Researcher: This site on a thioredoxin family protein from Actinomycetota mixes a charged helix with a short loop and a strand. A binder has to cover the nonpolar patches while repaying charged groups and backbone for the water they lose. Ours is a nanobody.

Target: MSTQVTIQYFDGCPSWTLALENLEAAAREVGVQLEVTEQLVETSEDAERLGFVGSPTILLGGTDPFAPSEPRPALACRLFETPRGPSGSPTVAQLVTALRSAQSTPSG

Starting nanobody: EVQLVESGGGLVQAGGSLRLFCAASGFTHKHYSIAWLRQAPGKRREWVADIGYYGNAFYADSVKDRFTISRDNAKNTVSLQMNSLKPEDTAIYFCARVRPGRISNDYDDEGLYDYWGQGTQVTVSS

Predicted structure:
Amino acid sequence: MSTQVTIQYFDGCPSWTLALENLEAAAREVGVQLEVTEQLVETSEDAERLGFVGSPTILLGGTDPFAPSEPRPALACRLFETPRGPSGSPTVAQLVTALRSAQSTPSG
Amino acid sequence: EVQLVESGGGLVQAGGSLRLFCAASGFTHKHYSIAWLRQAPGKRREWVADIGYYGNAFYADSVKDRFTISRDNAKNTVSLQMNSLKPEDTAIYFCARVRPGRISNDYDDEGLYDYWGQGTQVTVSS
């Protein structure tokens, strides 16, 4: 059974490729299959419509596990707080936690 | 126009070492992972190791601690250093690109890969 994942990105912020690789490592540790859709966000209007809070945004089953408490749509680069400071991607460990949380919360 | 070309195969005595190379060309736009798979006579192709653009490497249990996969992005090459070779490592070794957009926990699934090299023979004699 595959979990649906969307990676939303802005072309000027290349960190989404690191986020994808970290997500792959996390999925392998958890033992899950993911179907990944890459979604380019091209304009500020699209960012507003999508609620896109910056590149990259990782949606697990449509939900951003790293969502800020007050999301502000922006066509911009995103920083994630990690144990080693701000980064353009969550760590593998952070993504493992997010995937395990998504697996233990049935949506239906 | 996309090509993967393996080299470095050959005959080696048990306990010996070989280094395989996979040269990739025609991939220009996206980061991708490259895997090594192998097919022994009479067996299905099996995953051996893979490596992502940022260097995250994974190994089948049967080769862990004996094989090392590495990647040189400047030369567009992936290599597989194979140490402490055993007769059961005898196989045709293929490099393949992991299909973007699918993350699997079954890397033996040939549907996970969209481009394949021609293969290079490794023969380990006792």
């Amino acid at each position: 059974m595959s979990t649906q994942v969307t990676i939303q990105y802005f072309d000027g912020c290349p960190s989404w490729t690191l986020a994808l690789e970290n997500l792959e490592a996390a999925a392998r540790e958890v033992g899950v299959q993911l179907e990944v859709t890459e979604q380019l966000v091209e304009t500020s209007e699209d960012a507003e419509r999508l609620g896109f809070v910056g590149s990259p945004t990782i949606l697990l089953g449509g939900t951003d596990p790293f969502a800020p408490s007050e999301p502000r749509p922006a066509l911009a680069c995103r920083l994630f707080e990690t144990p080693r400071g701000p980064s353009g991607s969550p760590t593998v460990a952070q993504l493992v936690t997010a995937l395990r949380s998504a697996q233990s919360t049935p949506s239906g | 126009e996309v090509q993967l070309v393996e080299s470095g195969g050959g005959l080696v005595q048990a306990g010996g070492s070989l280094r395989l190379f996979c040269a990739a060309s025609g991939f220009t736009h996206k980061h991708y992972s490259i895997a090594w798979l192998r097919q022994a006579p009479g067996k299905r192709r099996e995953w051996v190791a893979d490596i992502g653009y940022y260097g995250n490497a994974f190994y089948a249990d049967s080769v862990k601690d004996r094989f090392t996969i590495s990647r040189d992005n400047a030369k567009n090459t992936v290599s597989l250093q194979m140490n402490s070779l055993k007769p059961e490592d005898t196989a045709i070794y293929f490099c393949a690109r992991v299909r973007p957009g699918r993350i699997s926990n079954d890397y033996d699934d040939e549907g996970l890969y969209d481009y394949w090299g021609q293969g290079t023979q490794v023969t380990v004699s006792s």

Modeller: Every structure and binding outcome here is a computed prediction, with no assay behind it. Each round's swaps go into the incumbent, the best nanobody so far. Residues are the nanobody's unless assigned to the target.

Researcher: The first round makes G52A and N56S in CDR2 and D106L in CDR3. G52 grazes target E21, N56 packs against and hydrogen-bonds to it, and D106 has no steady partner. Which way, if any, does binding move?

Modeller: Sharply downward in the prediction, so the incumbent stays. No reliable pose emerges. Shortening N56 may weaken the hold on target E21, but any of the swaps could be responsible.

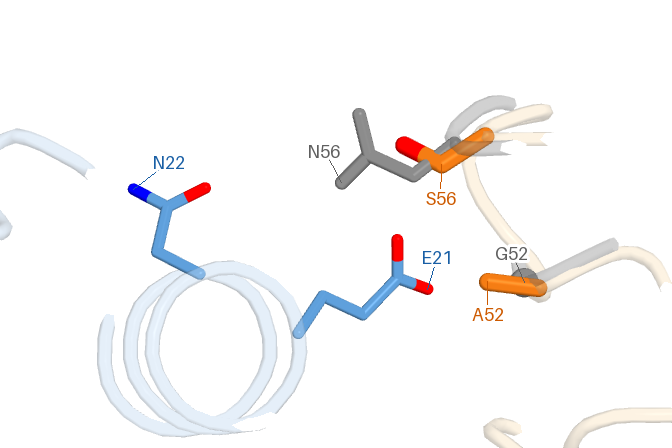
N56S and G52A beside target E21 and N22, with old side chains gray, new ones orange and target residues blue. Dashes in these pictures mark polar contacts in a single prediction; the text goes by what most predictions agree on, which may be fewer bonds.

Researcher: K30, in CDR1, has no lasting target contact. Does K30S make a better binder?

Modeller: No, it is predicted to be about the same, and K30 stays. Serine finds no partner either, which probably explains the indifference.

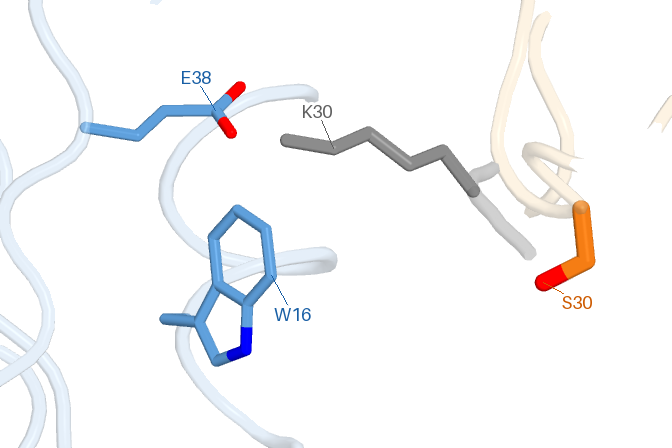
K30S with target W16 and E38.

Researcher: F58 in CDR2 rests on target A25 and R28. In CDR3, I103 packs against target L23, E24, L34 and V36, pairing backbones with that L34, while N105 hydrogen-bonds to target G31's backbone. Are F58Q, I103Y and N105W likely to hurt?

Modeller: Yes, they are expected to hurt badly and are dropped. The complex has no dependable arrangement. Removing one packing ring while adding two elsewhere may spoil the fit.

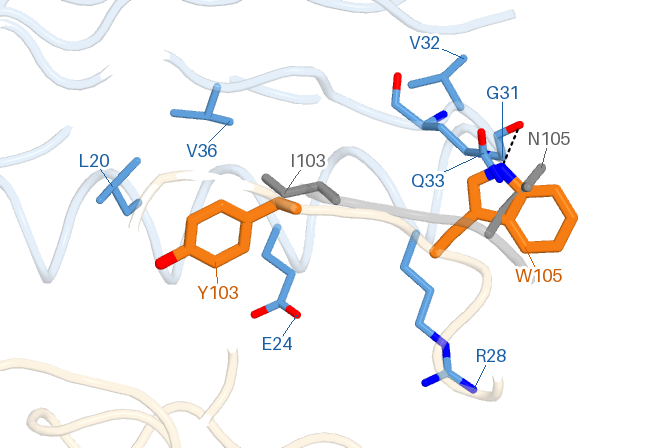
I103Y and N105W near target E24, R28, G31 and V36.

Researcher: Y54 in CDR2 lies against target T17, L18 and E21, hydrogen-bonding to the threonine. Its backbone and that of G55 bond to target E21, and N105 still bonds to target G31. Where do Y54T, G55Y and N105S take binding?

Modeller: Predicted binding falls steeply, and none is kept. The nanobody cannot be placed with confidence. Glycine allows backbone shapes that other residues resist, so replacing G55 might distort the loop.

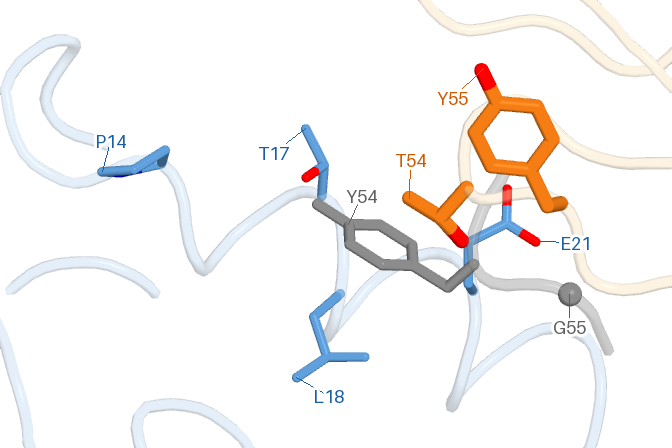
Y54T and G55Y beside target T17, L18 and E21.

Researcher: Y53's backbone also bonds to target E21. Y54 covers the target helix, and I103 sits between helix and strand. Do Y53N, Y54M and I103L improve the binder?

Modeller: No, they make a far worse one in the model and are discarded. With no trustworthy pose, I can't separate the loss of two rings from the altered branching at 103.

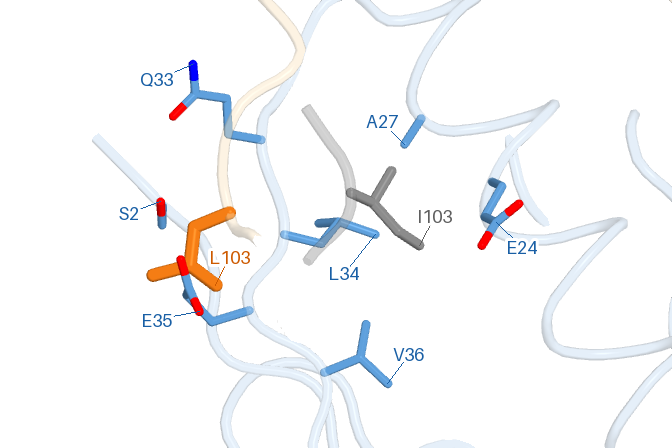
I103L, laid onto the earlier design's pose, near target E24, L34 and V36.

Researcher: Y54F removes a hydroxyl from the ring against target T17, and F58Y adds one to the ring against target A25 and R28. Is that likely to harm the interaction?

Modeller: Yes, severely by prediction, so the incumbent holds. No convincing pose remains. A lost hydrogen bond at 54 or a poorly accommodated hydroxyl at 58 could explain it.

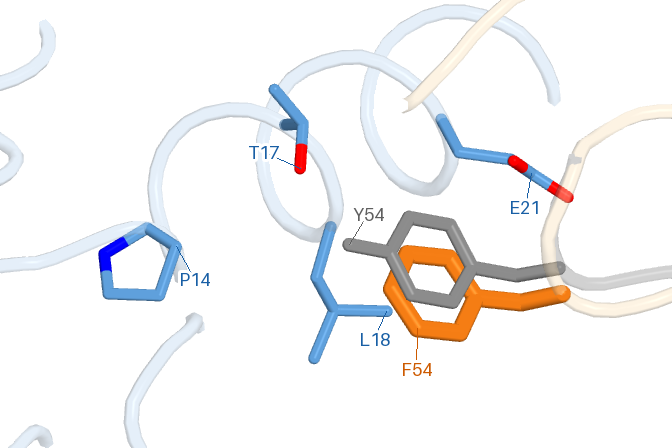
Y54F beside target T17, L18 and E21.

Researcher: Y54I and G55L alter the loop holding target E21, and G101K replaces a CDR3 glycine whose backbone pairs with target V36. In what direction does binding go?

Modeller: Far downward, the model says, and the swaps are left behind. The placement is uncertain. Both glycines contact the target through backbone, so added side chains may crowd that approach, though Y54I could also contribute.

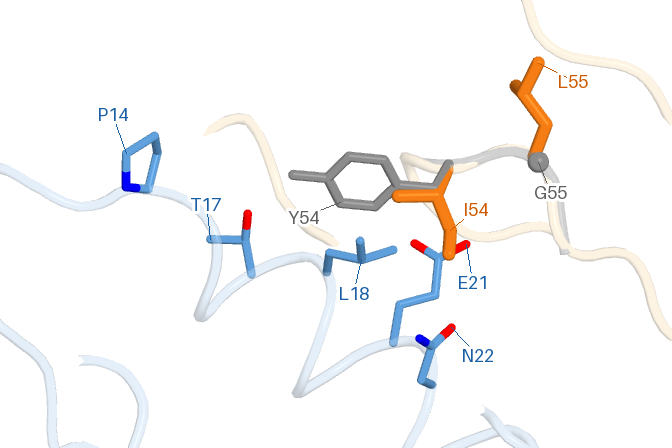
Y54I and G55L, laid onto the earlier design's pose, near target T17, L18 and E21.

Researcher: N105L alone removes the amide that bonds to target G31's backbone. Does it make a better binder?

Modeller: Yes, it is predicted to, and this becomes the incumbent. L105 nestles against target G31 and V32, while Y107 in CDR3 gains a hydrogen bond to target R28. Covering that target loop probably pays more than a polar bond for which water competes.

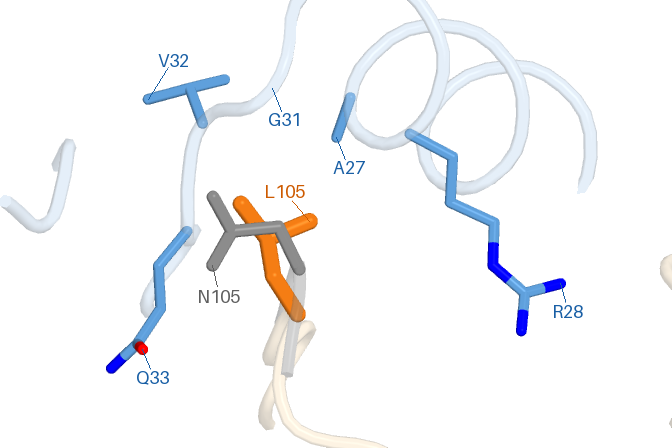
N105L with target R28, G31, V32 and Q33.

Researcher: Next come Y54R, I103V and Y107E. Y54 touches target T17, L18 and E21, I103 spans helix and strand, and Y107 both leans on and bonds to target R28. Are these likely to hurt?

Modeller: Yes, the computed loss is large, and they are set aside. No pose is credible. Arginine and glutamate look complementary to the nearby target charges, but perhaps cannot replace the packing of rings.

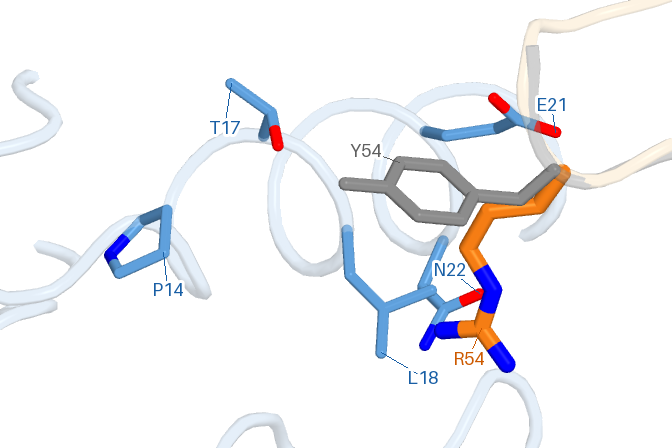
Y54R, laid onto the earlier design's pose, near target T17, L18 and E21.

Researcher: S33 in CDR1 only brushes target E24, and Y54 still sits on target T17, L18 and E21. Which way do S33R and Y54H move binding?

Modeller: Upward in the prediction, and both join the incumbent. R33 packs against target E24 and forms a salt bridge with it, despite nearing the like charge of target R28. H54 keeps tyrosine's contacts and adds a hydrogen bond to target L18's backbone. An unfavorable approach of D50 to target E24 disappears, as do hydrogen bonds from N56's side chain to target E21 and from Y107 to target R28. Better charge pairing and the smaller polar ring may both help, but neither is isolated.

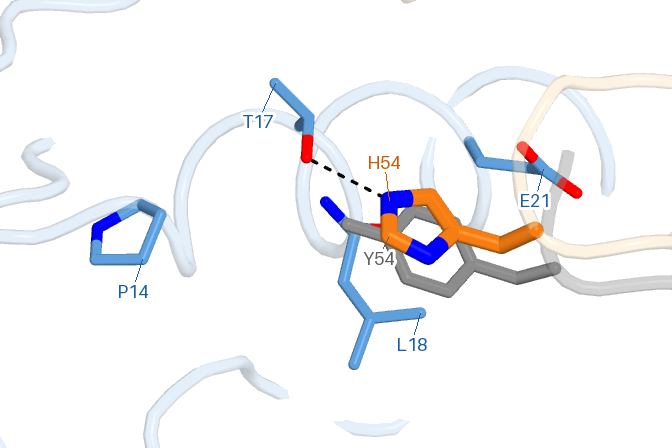
Y54H beside target T17, L18 and E21.

Researcher: R102 in CDR3 lies against target E35 in a salt bridge. Is R102K likely to weaken the interaction?

Modeller: No, modelled binding stays about level, and the incumbent is unchanged. Lysine preserves both packing and bridge, suggesting that either long, positive side chain serves.

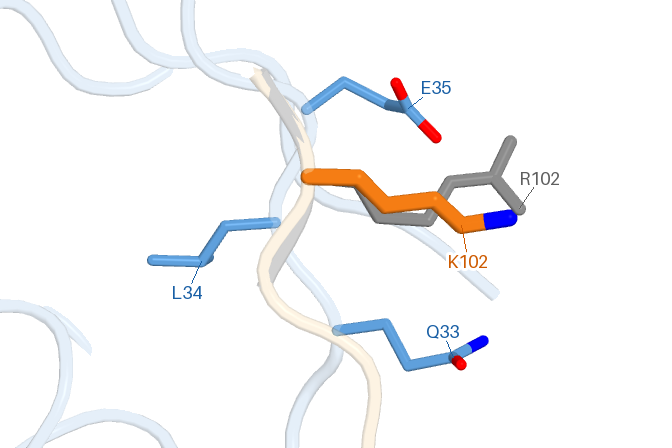
R102K with target Q33, L34 and E35.

Researcher: Now R102K comes with I103V and L112N. R102 pairs with target E35, I103 contacts target L23, E24, L34 and V36, and L112 in CDR3 has no steady contact. Is this a better binder?

Modeller: Yes, by prediction, and all three carry forward. K102 keeps the bridge. V103 packs against just target E24 and L34 and retains the backbone pairing, while N112 finds no partner. Y107 regains its bond to target R28, but R33 loses its packing against target E24, and S104 a hydrogen bond to target Q33. Since R102K alone is neutral, the gain presumably involves the other swaps, though the contacts don't clearly explain it.

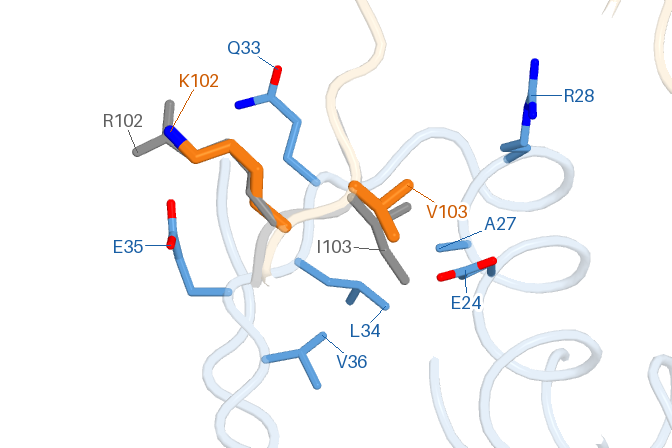
I103V and R102K near target E24, L34, E35 and V36.

Researcher: F58 covers target A25 and R28, V103 meets target E24 and L34, and neighboring S104 skims target Q33. Where do F58S, V103Y and S104N send binding?

Modeller: Downward, as modelled, so the incumbent stands. S58 hydrogen-bonds to target R28, Y103 bonds to target E24 and reaches target V36, and N104 rests on target Q33. These new contacts may fail to repay the lost F58 packing, or tyrosine may be too bulky at 103.

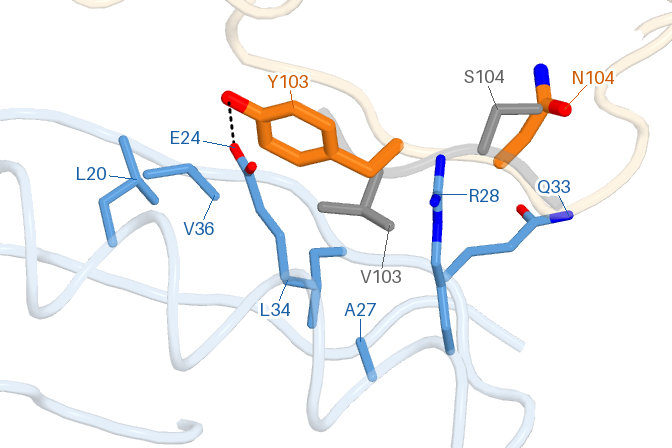
V103Y and S104N with target E24, Q33, L34 and V36.

Researcher: D50 in CDR2 forms a salt bridge with target R28, which Y107 also holds, and S104 lightly touches target Q33. Would D50G, S104D and Y107L hurt?

Modeller: Yes, they are expected to hurt greatly, and none is adopted. The model offers no reliable complex. Changing two partners of target R28 at once is a plausible cause.

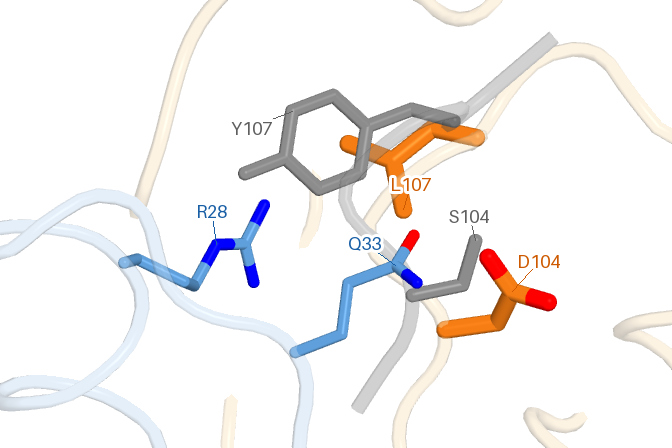
Y107L and S104D, laid onto the earlier design's pose, beside target R28 and Q33.

Researcher: Y107Q alone replaces the tyrosine that packs against and hydrogen-bonds to target R28. Does it improve the binder?

Modeller: No, predicted binding is far worse, so Y107 stays. Q107 has no steady contact, and the interface shifts. G101's backbone trades target V36 for target E24, V103 picks up target R28 and Q33, and packing is lost between H54 and target T17 and between K102 and target E35. The ring likely steadies the whole pose. Its hydrogen bond seems less essential, since the S33R and Y54H design advances without it.

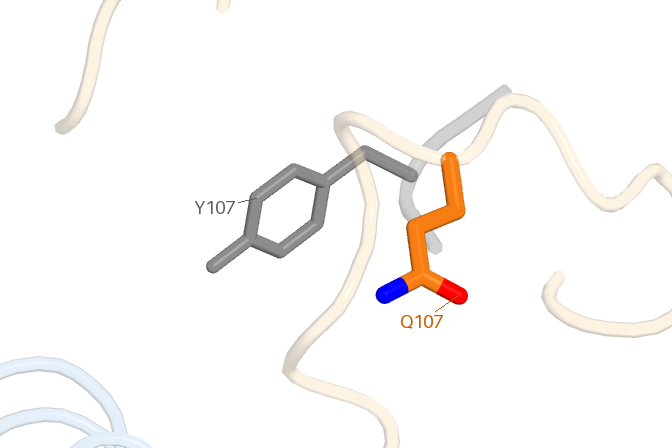
Y107Q, with the old binder laid onto the new pose and no target residue near enough to draw.

Researcher: F58 rests on target A25 and R28. L105 now packs against target R28, G31, V32 and Q33, and its backbone bonds to that Q33. In which direction do F58W and L105I move binding?

Modeller: Downward in the prediction, and neither is kept. W58 retains the same partners, but I105 loses target R28 and the backbone bond. K102 also stops packing against target E35, although H31 in CDR1 gains a hydrogen bond to target E38. Isoleucine's branching near the backbone may fit less well, or the larger ring at 58 may be responsible.

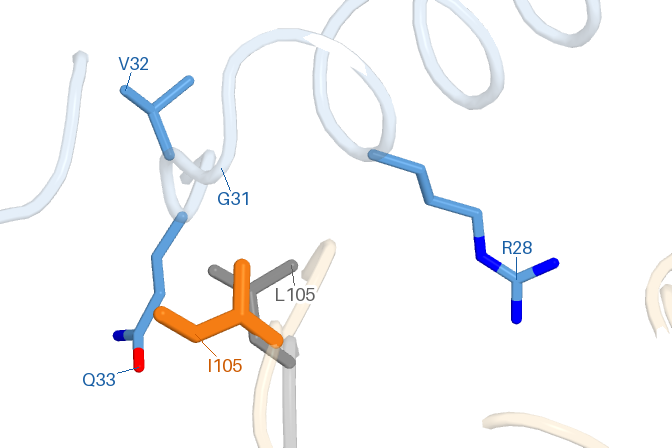
L105I beside target R28, G31, V32 and Q33.

Researcher: Which design comes out best overall?

Modeller: The one carrying S33R, Y54H, R102K, I103V, N105L and L112N. It is predicted to bind far better than the start, with a confidently modelled interface.

Its sequence: EVQLVESGGGLVQAGGSLRLFCAASGFTHKHYRIAWLRQAPGKRREWVADIGYHGNAFYADSVKDRFTISRDNAKNTVSLQMNSLKPEDTAIYFCARVRPGKVSLDYDDEGNYDYWGQGTQVTVSS

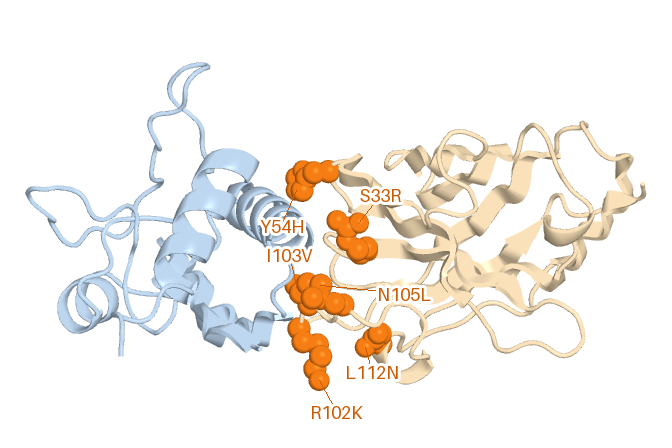
The whole final complex, with the target pale blue, the binder pale orange and side chains that differ from the start as orange spheres.

Researcher: What does this target want from a binder?

Modeller: Along the helix, the predictions favor a partner for each central charge: the backbone of residues 53 to 56 around target E21, arginine at 33 facing target E24, and aspartate at 50 facing target R28. Rings supply the packing, with histidine at 54 on target T17 and L18, and F58 and Y107 on target R28. Along the target's strand and loop, they favor backbone pairing from G101 and V103, a compact nonpolar side chain at 103, a positive one at 102 and leucine at 105.

The cleanest evidence is for L105 and Y107, where single swaps change the outcome. The predictions argue against giving up the ring at 107 and, less certainly because those swaps come in groups, against enlarging the glycines at 52, 55 and 101, replacing F58, putting tyrosine at 103, or leaving 54 without a ring that can hydrogen-bond.